The target was an anti-sigma factor antagonist from Thermotogota, possibly a single domain of it: MGNELFTVKNVKDLWIIKPTGILDLYNSSDFKEKVKNEYINQGKVNLIIDLSSVEYMDSSALGVLVGLQRSCRLNGGTLVLCGLNDNLMRIFQITSLVSVFRIFPNVEDAIKALLEEGKS

The starting binder was an antibody Fv: VH: QVQLVQSGAEVKKPGASVKVSCKASGYTFTSYFMHWVRQAPGQGLEWVGWINPKNGNAFYAQKFRGRVTMTRDTSISTAYMELSRLRSDDTAVYYCARLEFIEDPPVFLYWGRGTLVTVSS VL: QAVLTQPPSVSGAPGQRVTISCTGSSSNIGGIRPVHWYQQLPGTAPKLLIYGNSNRHSGVPDRFSGSKSGTSASLAITGLQAEDEADYYCQSYDSSSGALVFGGGTQLTVL

Predicted complex (target, then binder):
Amino acid sequence: MGNELFTVKNVKDLWIIKPTGILDLYNSSDFKEKVKNEYINQGKVNLIIDLSSVEYMDSSALGVLVGLQRSCRLNGGTLVLCGLNDNLMRIFQITSLVSVFRIFPNVEDAIKALLEEGKS
Amino acid sequence: QVQLVQSGAEVKKPGASVKVSCKASGYTFTSYFMHWVRQAPGQGLEWVGWINPKNGNAFYAQKFRGRVTMTRDTSISTAYMELSRLRSDDTAVYYCARLEFIEDPPVFLYWGRGTLVTVSS
Amino acid sequence: QAVLTQPPSVSGAPGQRVTISCTGSSSNIGGIRPVHWYQQLPGTAPKLLIYGNSNRHSGVPDRFSGSKSGTSASLAITGLQAEDEADYYCQSYDSSSGALVFGGGTQLTVL
């Protein structure tokens, strides 16, 4: 049984987490717990949340993203977003979340930027 | 003023493919996903999937995975649904539909008039 | 089998009250997700009737009402009229499949 909240890809130390459809109060708590337990708490703290297949988000889902970003930062990592459609971007603008997150047009741009920043 | 104008009825044989179109007007085509819903004669509504017109990403109900492909042409504001390896039980009216977000939660406010696809030998 | 279960048919005489049930599970109706209702007249596309469990869409008469309790939702029609003869569908989002789901539909006959 596929109770998949998201799919995952890995590129070096980056973890691309791609939810699908609707993120809202019903599933956002489960989304938060899975990302925290399976990635952040396992030292996988550089996350790209690819929203290119998300049609709608409510206030609970927005809060989860803010909380996950904070968790990544507290554990020495980062969380960025990509692929927002125009409706989601409008929601992020109205709520002033465009200033809270680094937002890229697509996953390729996010990967490129984070890999450049992570060179040691 | 949102309008969804669909292509005309199709008659197909088992094993063939069909491609239904849905031309959108009255809104920015790439700002909203396009959903497809079908209805077999005398039966209920069955959700098939959606396409994000901005990037072409699609998501299909499990029943249709492997047989359905959704595409779009943003230059003419048109979404397409192609169903392959047709069977007689694919005979249905196929609707395109769009969600509206005026109120939380989103609802299917806009529907095309439907495209009848008949699969018979 | 439809994820959301509706009676296949209901009937009533003009002026009477009828109800149409829609039963789901904790992954759809039983959560905080709203239930929407659509009316489909013969030969036409569905049209929005009730959204967000209980809100009437613009132009829908007061005799239509919706409610939700537990894993079930209900559409009630009072003062039944001949033009109410139609198919009625509930709709929700199912988190277990990631899909939008409809009920199997209920054919309302006005006697």

Binder residues are marked HC for the heavy chain or LC for the light chain, unmarked residues belong to the target, and numbering is sequential along each chain. Every structure and binding outcome here came from prediction, and nothing was measured.

The site consisted mostly of target loops. The HC covered the stretch from Ser52 to Tyr56 and reached out to Thr20 and Asp86, while the LC lay over Ile22, Asp24, Leu25 and Tyr26. The surface thus mixed acidic groups and hydroxyls with aromatic rings and a few aliphatic side chains. Each design was compared with the baseline, meaning the best design up to that point, initially the starting Fv.

The first design put lysine in place of HC Thr30, in CDR-H1, and gave a predicted loss. The threonine had only grazed Asp86. A lysine near an aspartate might suggest a salt bridge, but the variant could not be placed reliably on the target, so there was no evidence that one formed. The threonine stayed.

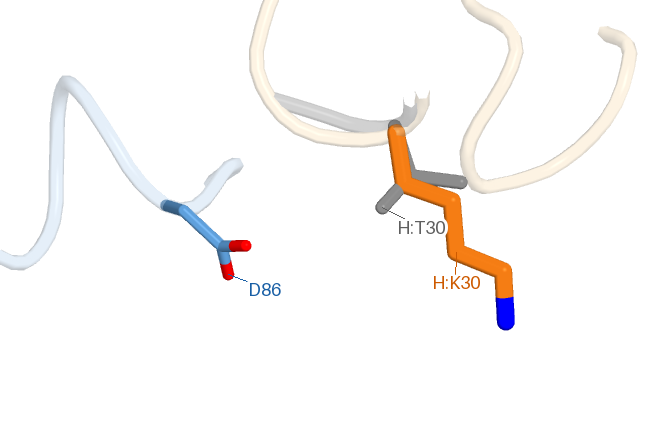
Lysine in place of HC Thr30, overlaid on the baseline pose near Asp86, with the old side chain gray, the new one orange and the target blue. Each close-up shows one of several predicted models, with close polar atoms joined by dashes; the text counts only contacts that most of the models share.

Leucine in place of HC Phe33, also in CDR-H1, was computed to be unfavorable. The phenyl ring had rested across Ser53, Val54 and Glu55, and with leucine the binding mode became uncertain. Both side chains are hydrophobic, but a broad, flat ring probably covered this stretch better than a smaller branched group.

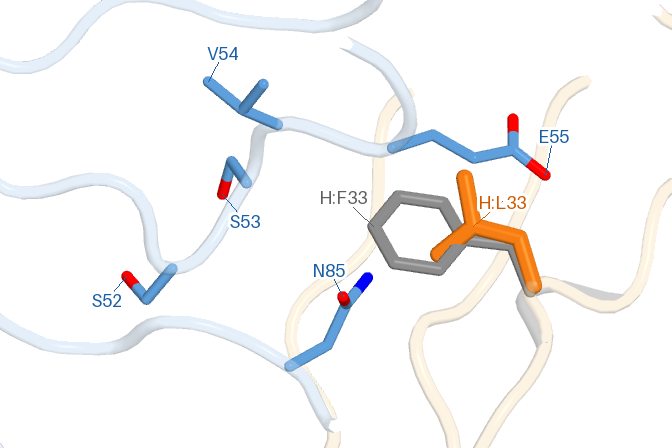
Leucine in place of HC Phe33, overlaid on the baseline pose beside Ser53, Val54 and Glu55.

A predicted loss followed from tryptophan in place of LC Tyr93, in CDR-L3. The tyrosine had leaned against Ile22, whereas the variant yielded no dependable complex. Tryptophan preserves aromatic character, so its extra bulk or differently placed polar group may have been the difficulty.

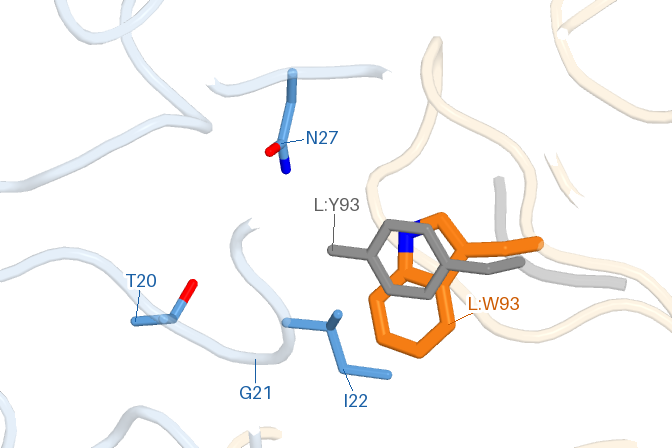
Tryptophan in place of LC Tyr93, with Thr20, Gly21, Ile22 and Asn27.

With arginine in place of HC Lys54, in CDR-H2, the design was computed to be unfavorable. The lysine had formed a salt bridge with Asp86, and the arginine's contacts could not be established. Since the positive charge was retained, the compact amino group may simply have fitted better than a wide guanidinium group.

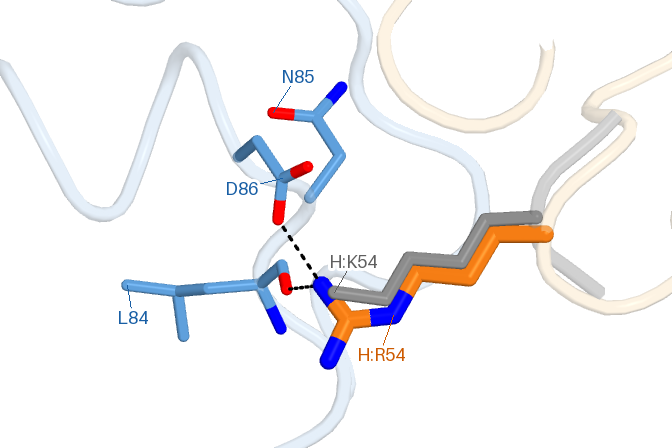
Arginine in place of HC Lys54, near Leu84, Asn85 and Asp86.

Tryptophan in place of HC His35, in CDR-H1, brought a predicted loss. The histidine had made a hydrogen bond to Glu55, and the mutant lacked a well-defined position on the target. The larger indole plausibly crowded the glutamate or could not direct its own hydrogen bond donor toward it.

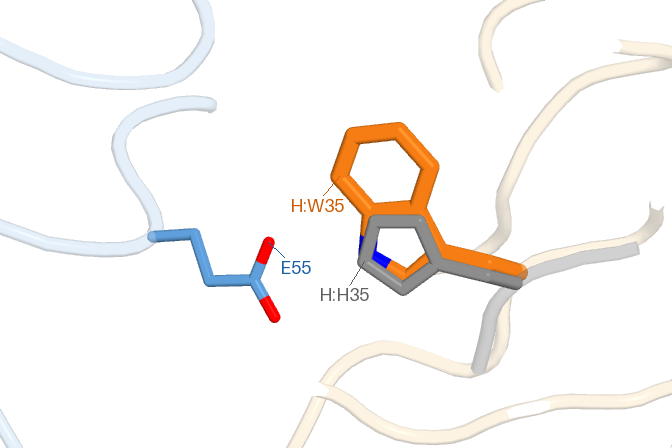
Tryptophan in place of HC His35, overlaid on the baseline pose next to Glu55.

Threonine in place of HC Asn57, in CDR-H2, was computed to be unfavorable. The asparagine had hydrogen-bonded to both Ser52 and Ser53, and no trustworthy arrangement emerged without it. Threonine is polar too, but its shorter, branched side chain probably could not reproduce the reach of the amide.

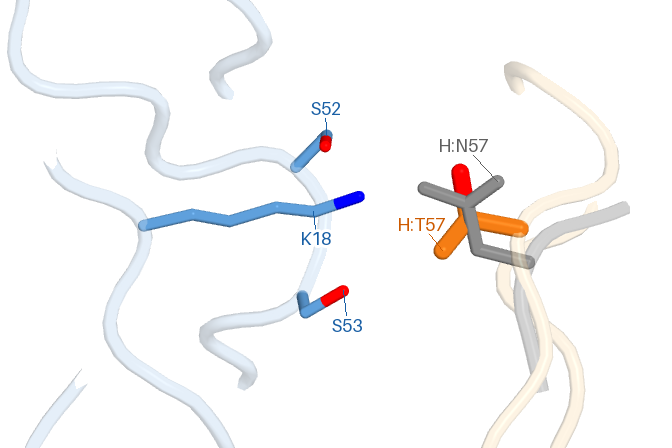
Threonine in place of HC Asn57, with Lys18, Ser52 and Ser53.

Serine in place of HC Asp104, in CDR-H3, produced a predicted gain. The aspartate had packed against Tyr56, but it also held a negative charge close to that of Asp58. Serine only brushed Tyr56, while HC Leu99 picked up a contact with Glu55. Relief of the charge repulsion, perhaps helped by this new packing, likely outweighed the reduced contact with the ring. This design became the baseline.

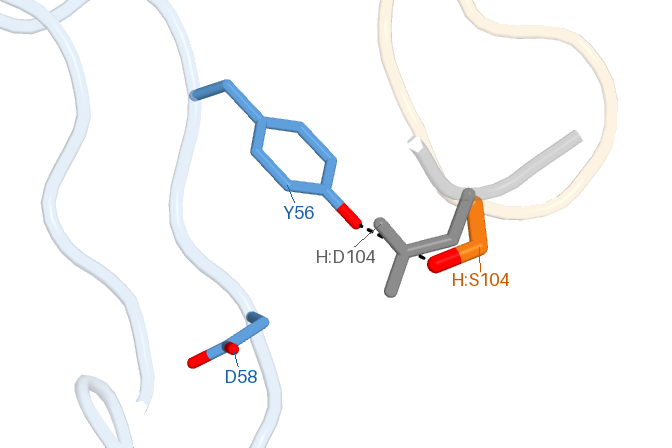
Serine in place of HC Asp104, beside Tyr56 and Asp58.

Methionine in place of LC Arg33, in CDR-L1, caused a large predicted loss. The arginine had done two jobs, forming a salt bridge with Asp24 and lying against Tyr26. Methionine is long enough to pack but has no charge to offer an aspartate, which may explain why the model no longer settled on a clear complex.

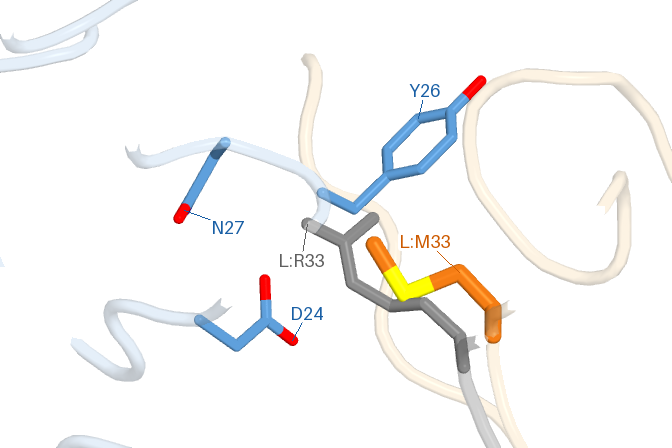
Methionine in place of LC Arg33, overlaid on the baseline pose with Asp24, Tyr26 and Asn27.

Serine in place of HC Trp50, in CDR-H2, was computed to be strongly unfavorable. The indole had pressed against Ser53, and its removal left the docking in doubt. So small a replacement probably opened a gap in the interface and may also have deprived neighboring binder residues of support.

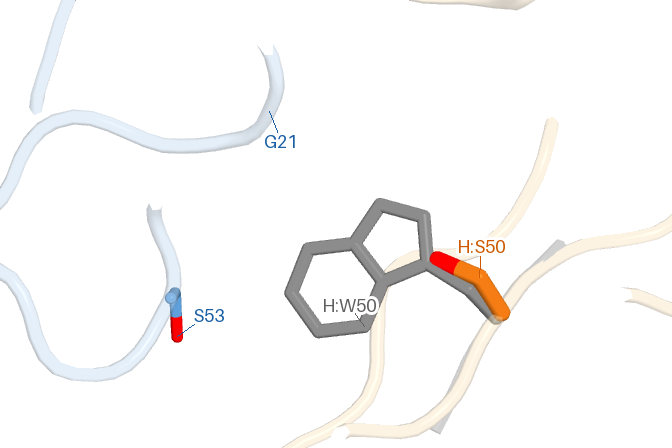
Serine in place of HC Trp50, overlaid on the baseline pose near Gly21 and Ser53.

Phenylalanine in place of LC Ser26, in CDR-L1, left predicted binding about the same. In the baseline, this serine had no consistent contact with the target. The phenylalanine made a hydrogen bond to Tyr26 through its backbone, which requires no aromatic ring, so the new side chain apparently added little. The mutation was not kept.

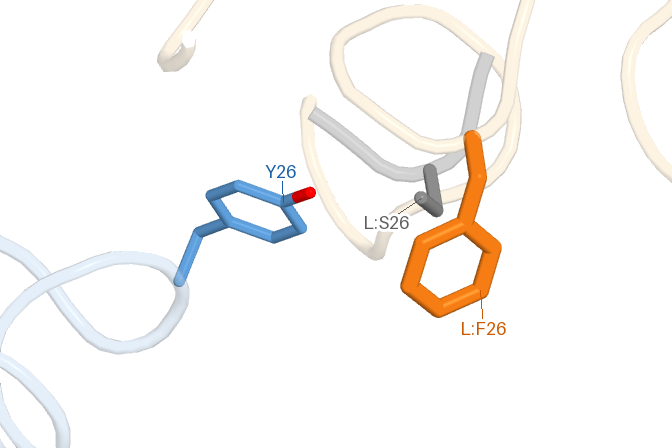
Phenylalanine in place of LC Ser26, near Tyr26.

Glutamine in place of LC Arg33 led to a large predicted loss. The baseline's salt bridge to Asp24 and packing against Tyr26 gave way to an unreliable model of the complex. Glutamine can donate hydrogen bonds, yet it fared poorly just as methionine had. Together, the two neutral replacements suggested that arginine's charge, and perhaps its flat guanidinium group, mattered here.

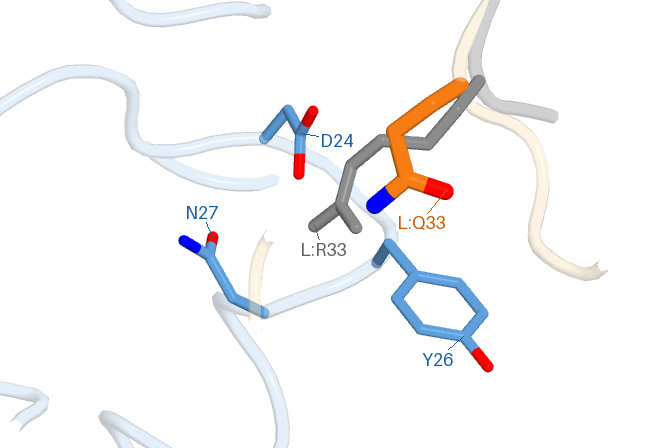
Glutamine in place of LC Arg33, overlaid on the baseline pose with Asp24, Tyr26 and Asn27.

Threonine in place of LC Gly31, in CDR-L1, was computed to be roughly neutral. Glycine had scarcely reached Tyr26, whereas threonine packed against it. The added contact brought no clear benefit, for reasons the structure did not reveal, and the baseline kept its glycine.

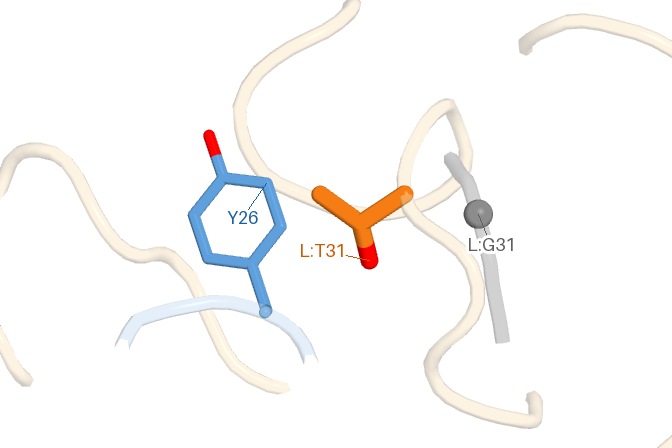
Threonine in place of LC Gly31, beside Tyr26.

Glycine in place of LC Ile32, one position further along, was computed to be favorable. The isoleucine had packed against Leu25, while the glycine made only a glancing contact with Tyr26, so the contacts alone did not explain the result. Glycine's backbone freedom may have let the loop sit more comfortably around LC Arg33. The mutation joined HC Ser104 in the baseline.

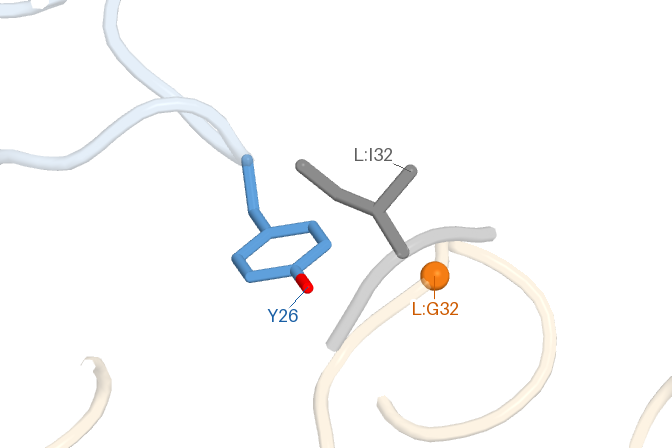
Glycine in place of LC Ile32, near Tyr26, with the previous binder overlaid on the new pose.

Asparagine in place of HC Thr28, in CDR-H1, made little predicted difference. Each residue merely skimmed Asp86, consistent with a peripheral position where one small polar side chain served as well as the other. The baseline was unchanged.

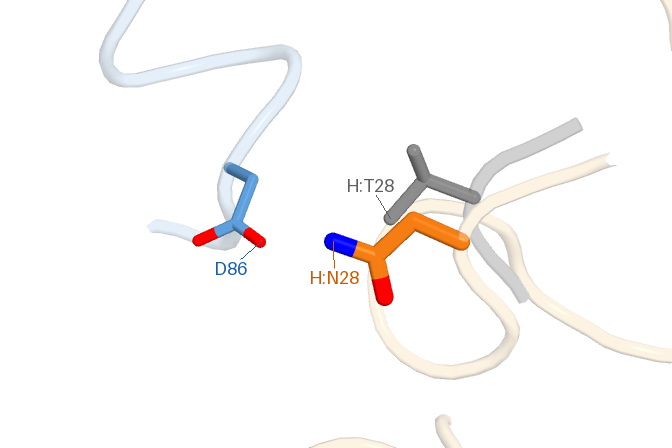
Asparagine in place of HC Thr28, near Asp86.

Glutamine in place of LC Leu100, in CDR-L3, gave a large predicted gain. The leucine had no persistent target contact, and the glutamine touched Ile22 only lightly, too little to account for such a change. An indirect effect on loop shape or on the pairing of HC and LC was one possibility. The mutation was carried into the baseline.

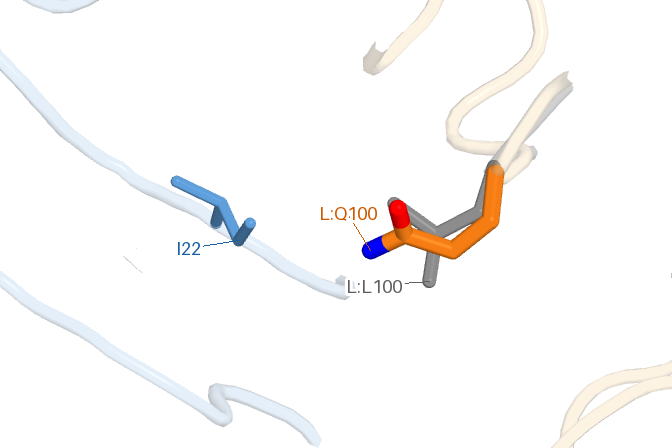
Glutamine in place of LC Leu100, near Ile22.

With serine in place of LC Ile29, in CDR-L1, predicted binding was essentially unchanged. Neither residue steadily engaged the target. Elsewhere, HC Ser104 gained a hydrogen bond to Asp24, and LC Ser95 both hydrogen-bonded to and packed against Asn27. Weaker internal support for the loop may have offset these additions, and the isoleucine was retained.

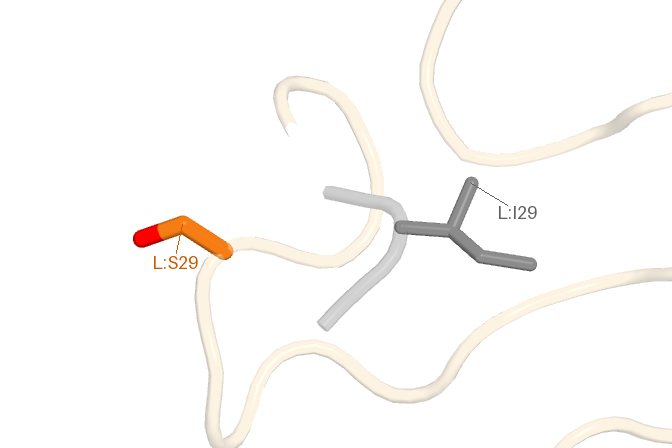
Serine in place of LC Ile29, with the previous binder overlaid on the new pose and no target residue close enough to show.

The best design overall combined serine in place of HC Asp104, glycine in place of LC Ile32 and glutamine in place of LC Leu100. It showed a large predicted gain over the start, and its interface was modelled with confidence.

Its sequence was: VH: QVQLVQSGAEVKKPGASVKVSCKASGYTFTSYFMHWVRQAPGQGLEWVGWINPKNGNAFYAQKFRGRVTMTRDTSISTAYMELSRLRSDDTAVYYCARLEFIESPPVFLYWGRGTLVTVSS VL: QAVLTQPPSVSGAPGQRVTISCTGSSSNIGGGRPVHWYQQLPGTAPKLLIYGNSNRHSGVPDRFSGSKSGTSASLAITGLQAEDEADYYCQSYDSSSGAQVFGGGTQLTVL

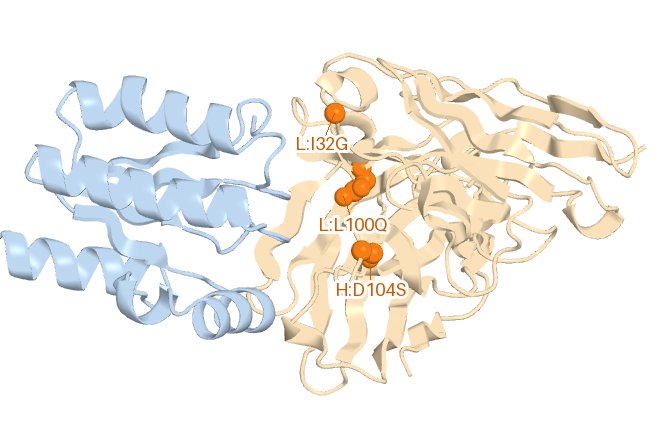
The whole final complex, with the target pale blue, the binder pale orange and the side chains that differ from the start as orange spheres.

On the HC, the predictions favored broad aromatic side chains beside closely fitted polar ones. HC Phe33 covered Ser53 through Glu55 and HC Trp50 met Thr20 and Ser53. HC His35 hydrogen-bonded to Glu55, HC Asn57 did so to Ser52 and Ser53, and HC Lys54 paired with Asp86. The one replacement tried at each of these positions was computed to be unfavorable, even when it looked conservative. In CDR-H3, HC Leu99, HC Phe101 and HC Pro106 supplied packing around Glu55 and Tyr56, and a small neutral residue was preferred at HC position 104.

On the LC, the predictions favored arginine at position 33 for Asp24 and Tyr26, and tyrosine at position 93 against Ile22. They also preferred glutamine to leucine at LC position 100, and glycine at LC position 32, whose backbone hydrogen-bonded to Tyr26 in the final model. They argued against placing an acid beside Asp58, neutralizing the partner of Asp24, shrinking the aromatic residues over Ser53, or enlarging HC His35 or LC Tyr93 to tryptophan.